Student: The target is an iron-enterobactin transporter ATP-binding protein from Hyphomicrobiales: MPNSGKSSSLAAENAALGYAKTTIVKGLDLAIGEGRFTALVGPNGSGKSTILRALAGHLKPSRGAVLLDGQSIAALPAKAVGRRIGSLAQTHVTPDGLTVRDLVEQGRYPHRSFFGLWSETDEEACVRALDITGMQPLSGRLLDTLSGGQRQRAWIAMTLAQETGILLLDEPTTYLDLAHQIEVLDLLHRLTVERGTTIVAVLHDLNQAARYADCVTVLKEGAVVASGSARDVVTPKMIRDVFGVDCMVIDDPTNGAPLCVPIPVKP

The starting binder is: MKLTEKELFKLFVRIAIQEFELTDFDLAFFLFKKFRKQGGNSIEAMFEFLKKYEDKEKNAQSIEEIKELFK

Tutor: All structures and binding effects discussed here are computed predictions, not laboratory measurements.

Student: The first round changes the binder from K to Y at position 6, K to R at 10, I to D at 15 and S to R at 62. Beneficial, detrimental or neutral?

Tutor: Strongly detrimental, by prediction. In the starting design, the binder's K6 and K10 form salt bridges with target D102, I15 lies against target F114, and S62 against target L59. The variant has no reliable pose, so no single substitution can be blamed.

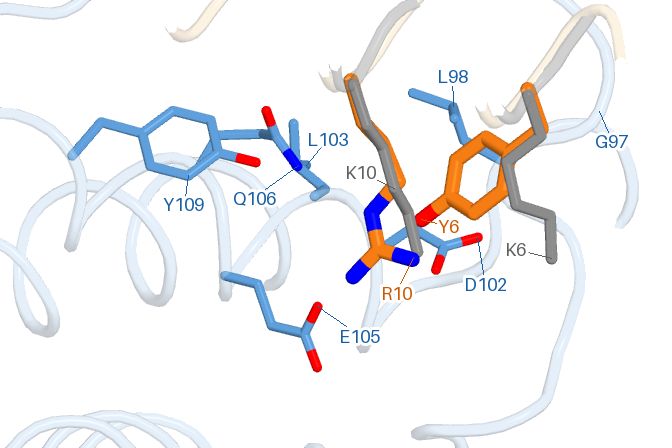
K to Y at position 6 and K to R at 10, laid onto the earlier pose near target D102 and E105, with old side chains gray, new ones orange and target residues blue. Dashes in these pictures mark polar contacts in a single prediction; the text follows the consensus of the predictions, so the two can differ.

Student: Suppose we have Q to L at position 18, D to R at 24, F to E at 25 and F to R at 29. Is this a poorer binder?

Tutor: Yes, a far poorer one is predicted, with no dependable pose. The binder's second helix normally sets F25 against target P110 and M158, and F29 against target L103 and W155. Charges probably suit that greasy surface badly.

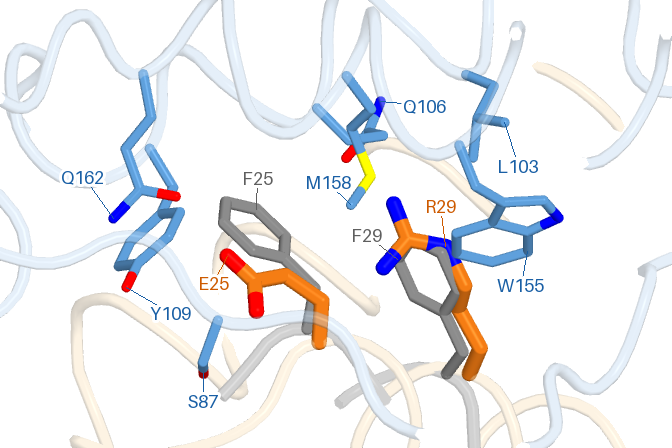
F to E at position 25 and F to R at 29, near target L103, W155 and M158.

Student: Is the interaction likely to be reinforced by Q to H at position 18, F to S at 25, F to W at 29 and K to R at 33?

Tutor: No, it is predicted to be undermined, and the pose is uncertain. Serine would cover little of the surface under the binder's F25, and histidine may miss Q18's hydrogen bonds to the backbone of target Y109, R112 and S113.

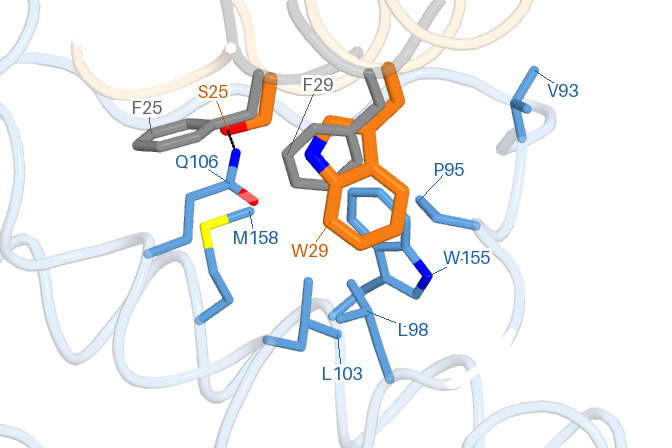
F to W at position 29 and F to S at 25, near target V93, W155 and M158.

Student: Would K to Y at position 6 alone be preferred over the current lead?

Tutor: No, the lead, still the starting design, is predicted to bind better. The tyrosine touches target L98 and hydrogen-bonds to target D102, but the salt bridges from binder positions 6 and 10 both disappear. That acidic spot seems to favor a positive partner.

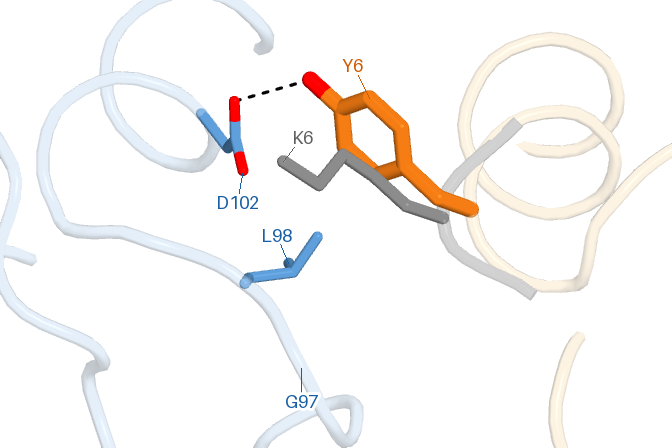
K to Y at position 6, near target L98 and D102.

Student: Would you keep or drop F to D at position 9, R to H at 14, D to K at 24 and F to Y at 29?

Tutor: Drop them; predicted binding suffers badly, and no credible pose emerges. The binder's F9, in its first helix, rests on target P95, L98 and Q106. A carboxylate there is one plausible problem.

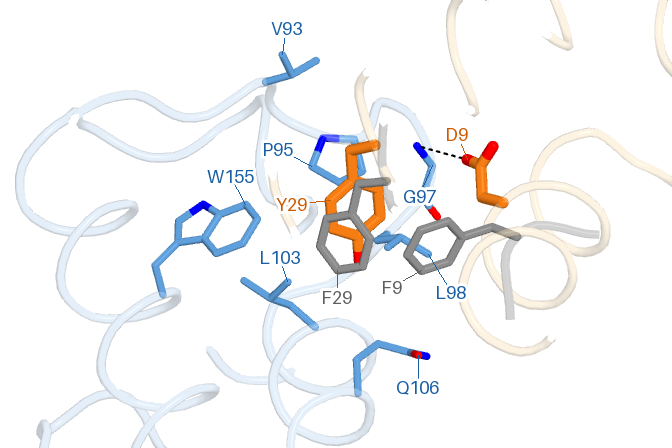
F to Y at position 29 and F to D at 9, near target P95, L98 and W155.

Student: How would you label V to L at position 13, Q to M at 18, F to I at 25 and I to W at 63?

Tutor: Detrimental, as modelled. The binder's L13 meets target Q106 instead of Y109, and M18 cannot make glutamine's hydrogen bonds. Its I25 keeps target M158 but gives up P110 and Q162, while W63 loses target H58. Any of these could contribute.

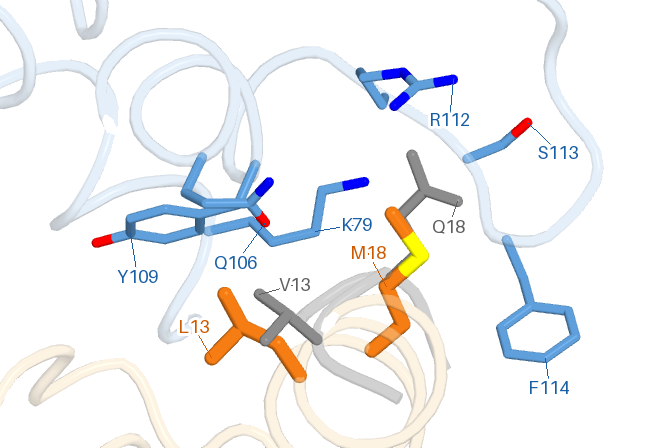
Q to M at position 18 and V to L at 13, near target Q106, Y109 and R112.

Student: With I to V at position 17, D to N at 24, F to Y at 47 and E to K at 57, does the binder get poorer?

Tutor: No, it is predicted to get better, and this becomes the current lead. The binder's V17 still sits against target Y109 and P110, while N24, in a loop, adds a hydrogen bond to target H58. Its Y47 only grazes target F114, and K57 makes no lasting contact. The new bond may help, but it is not tested alone.

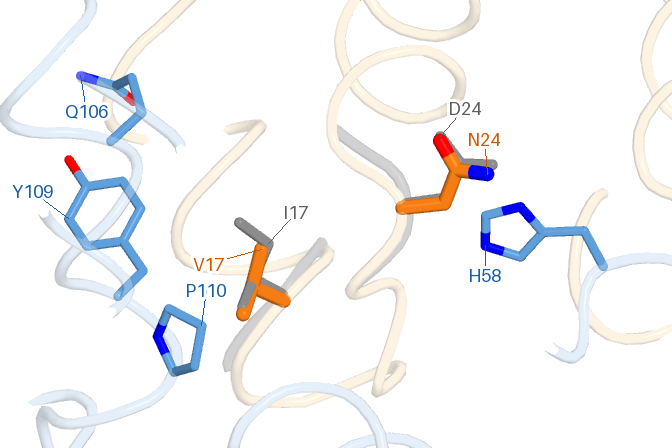
I to V at position 17 and D to N at 24, near target H58, Y109 and P110.

Student: Does Q to N at position 61 reinforce the interaction?

Tutor: No, the prediction leaves it about as is, so the lead stands. This loop residue bonds backbone to backbone with target K60, which either amide side chain allows.

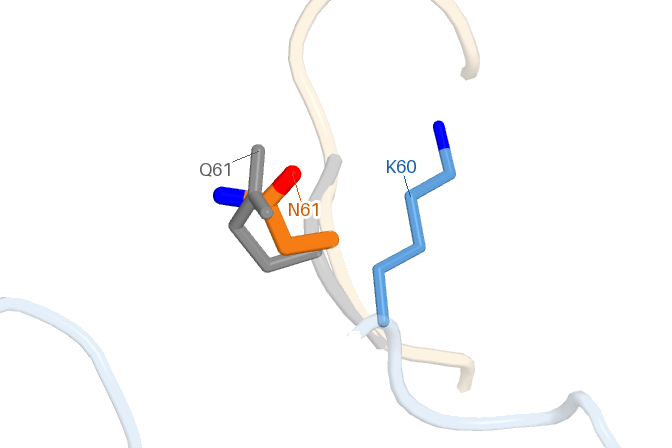
Q to N at position 61, beside target K60.

Student: Is a variant with K to H at position 10, V to A at 13, I to W at 15 and E to K at 64 preferable?

Tutor: No, the lead is expected to bind far better. The binder's H10 hydrogen-bonds to target Q106 and Y109 but forfeits the salt bridges to D102 and E105. Its K64 meets target Y19 rather than R53. W15 leans more fully on target F114, which apparently cannot compensate.

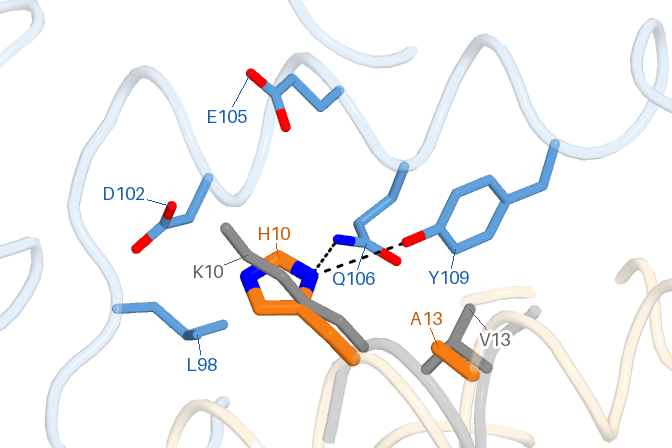
K to H at position 10 and V to A at 13, near target D102, E105 and Y109.

Student: Keep or drop Q to A at position 18, F to P at 25, S to T at 62 and I to S at 63?

Tutor: Drop them; computed binding falls sharply. The binder's A18 loses glutamine's hydrogen bonds, S63 loses target H58, and P25 retains only target M158 from phenylalanine's broad footprint. Several anchors go together.

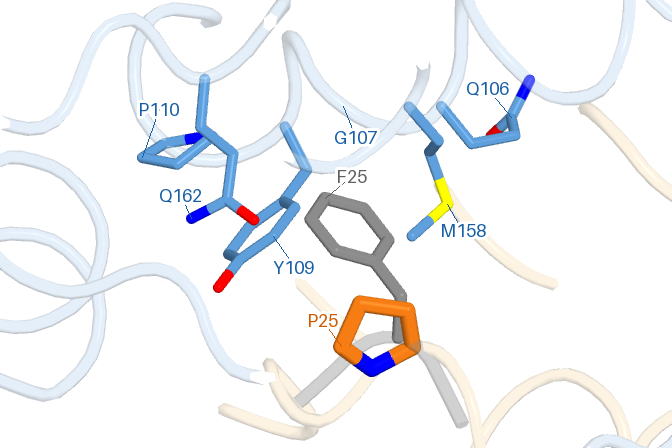
F to P at position 25, near target P110, M158 and Q162.

Student: Which label fits R to H at position 14?

Tutor: Detrimental, in the prediction. Histidine still contacts target Y109 and F114 but loses arginine's hydrogen bond to the target's G116 backbone, and the binder's V17 leaves target P110. Arginine's reach may be useful, even near the positive target R112.

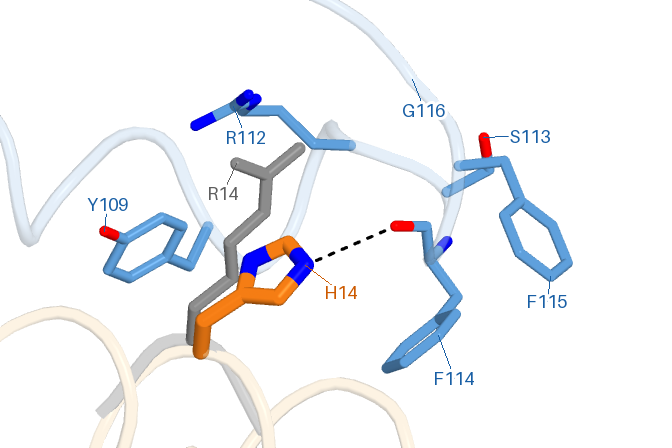
R to H at position 14, near target Y109, F114 and G116.

Student: Suppose we make L to D at position 11, F to N at 29, F to L at 30 and Q to F at 61. A poorer binder?

Tutor: Yes, much poorer by prediction. The binder's N29 trades packing against target P95, L103, W155 and M158 for a hydrogen bond to the V93 backbone, probably a bad exchange. Its F61 also loses the backbone bond to target K60.

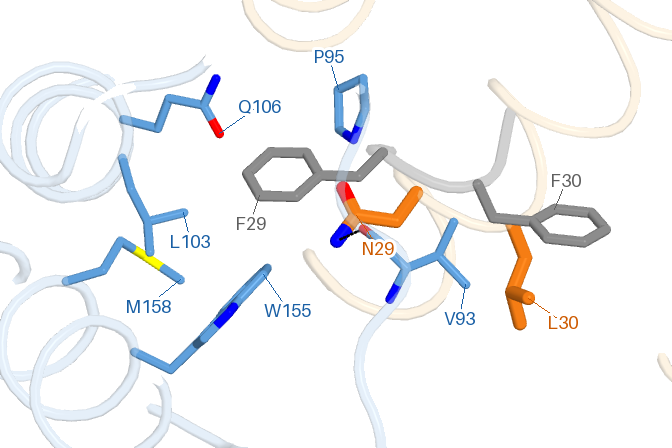
F to N at position 29 and F to L at 30, near target V93, L103 and W155.

Student: Is the interaction reinforced by I to T at position 63?

Tutor: Yes, the prediction says so, and this is now the current lead. In the binder's fourth helix, threonine keeps isoleucine's packing and backbone bond with target H58. The binder's D26 gains contact with target A89, but R14 loses its hydrogen bonds to target F114 and G116, so those are evidently dispensable here. The contacts do not explain the gain.

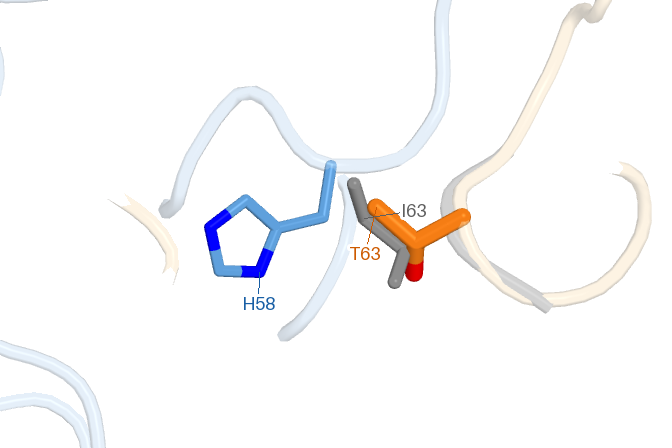
I to T at position 63, beside target H58.

Student: Would you prefer V to F at position 17, F to Y at 25, K to Q at 33 and T to I at 63?

Tutor: No, the lead has better predicted binding. The binder's F17 loses target Y109 and P110, and Y25 bonds to the target's Q106 backbone but leaves G107 and P110. Larger side chains may fit poorly here, though the previous round's favorable substitution is also undone.

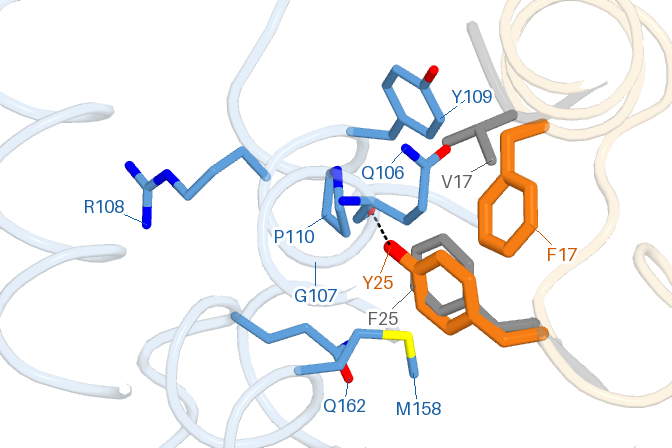
F to Y at position 25 and V to F at 17, near target Q106, Y109 and P110.

Student: Would you keep K to I at position 10, R to N at 14, E to K at 21 and F to Y at 30?

Tutor: Drop them; modelled binding suffers greatly. The binder's I10 cannot form a salt bridge with target D102. Its K21 loses glutamate's hydrogen bonds to the backbone of target A78 and K79, and may be repelled by K79.

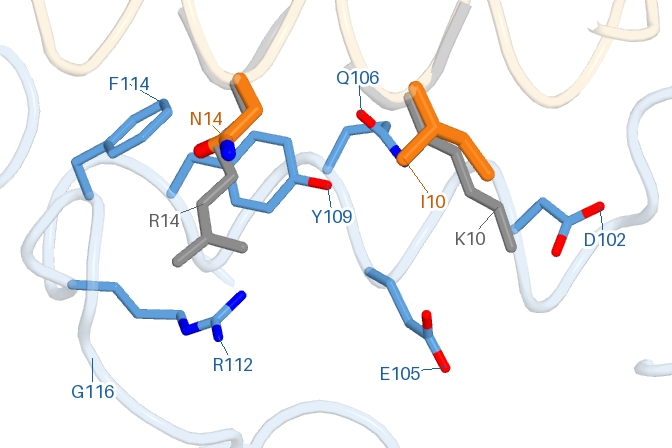
R to N at position 14 and K to I at 10, near target D102, Y109 and F114.

Student: What label goes on F to M at position 9, T to N at 23, F to S at 25 and Q to M at 61?

Tutor: Strongly detrimental, as computed, with no trustworthy pose. Removing the binder's F9 and F25 rings probably costs packing, and N23 may not reproduce threonine's hydrogen bond to the backbone of target A78.

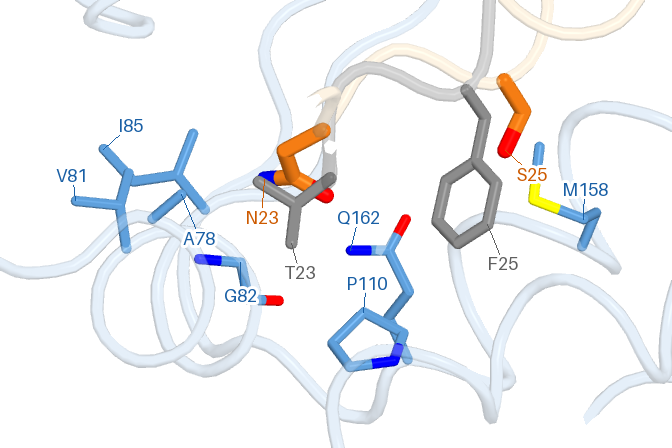
T to N at position 23 and F to S at 25, near target A78, G82 and M158.

Student: Suppose we make D to N at position 26, K to E at 33, I to P at 43 and Q to N at 61. Is binding poorer?

Tutor: No, it is predicted to improve, making this the current lead. The binder's N26 stays against target A89 and adds a hydrogen bond to the T91 backbone, since an amide can donate where a carboxylate cannot. Its E33 loses the bond to target T94, P43 makes no stable contact, and N61 was neutral alone earlier. N26 is a plausible contributor, but is not isolated.

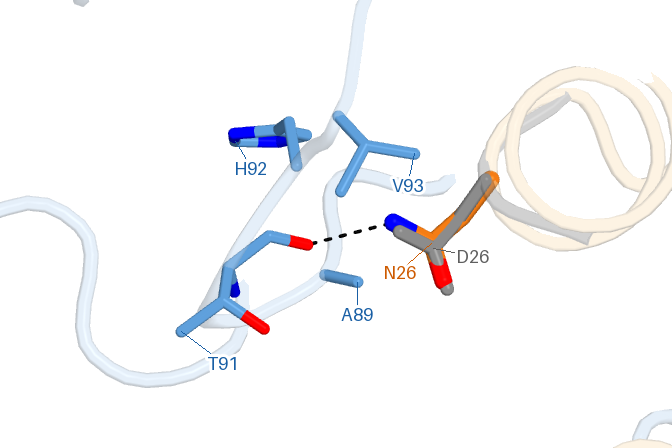
D to N at position 26, near target A89 and T91.

Student: Is L to P at position 22 likely to reinforce the interaction?

Tutor: No, it is predicted to undermine it severely. The binder's L22 has no persistent target contact, but with proline its neighbors E21 and T23 stop packing against target K79, and T23 loses its bond to target A78. Proline probably distorts the loop that positions them.

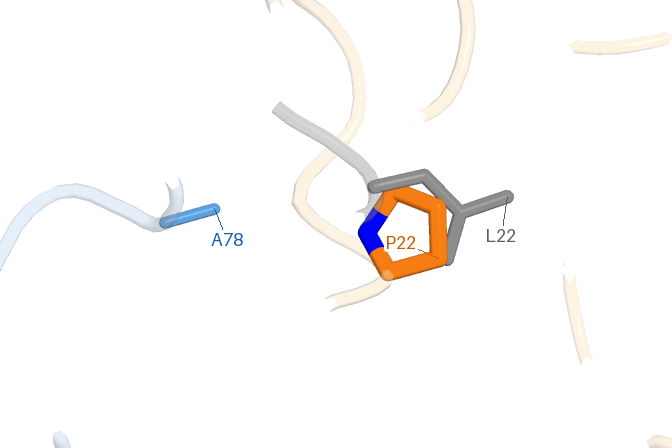
L to P at position 22, beside target A78.

Student: Which design is best overall?

Tutor: The one carrying V17, N24, N26, E33, P43, Y47, K57, N61 and T63. It has a confidently modelled interface and far better predicted binding than the start: MKLTEKELFKLFVRIAVQEFELTNFNLAFFLFEKFRKQGGNSPEAMYEFLKKYEDKKKNANSTEEIKELFK

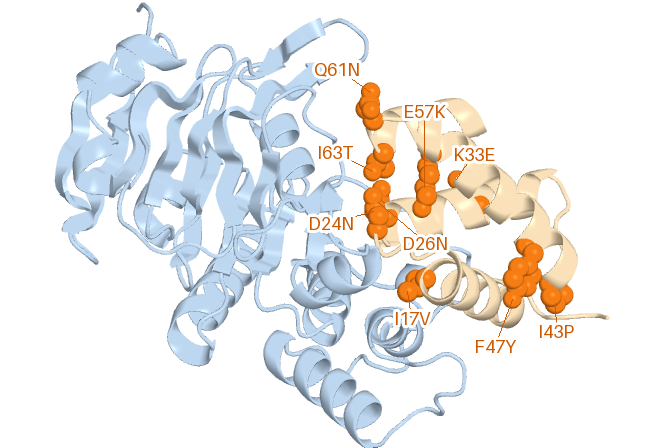
The final complex, with the target pale blue, the binder pale orange and side chains that differ from the start as orange spheres.

Student: What does this target want from a binder?

Tutor: The predictions favor phenylalanines at binder positions 9, 25 and 29, covering the target surface around P95, L98, Q106, P110, W155 and M158, although these are only ever changed alongside other residues. They favor lysines at 6 and 10 facing target D102, and compact valines at 13 and 17 with arginine at 14 against target Y109.

Around that core, the favored design uses hydrogen bonds: binder Q18 to target R112, E21 and T23 to target A78, N24 to target H58, and N26 to target T91. Binder positions 61 and 63 pair their backbones with target K60 and H58, with threonine preferred to isoleucine at 63, and binder E64 pairs with target R53.

The predictions argue against charged or small residues in place of the phenylalanines, against losing the positive charges at 6, 10 or 14, and against proline at 22.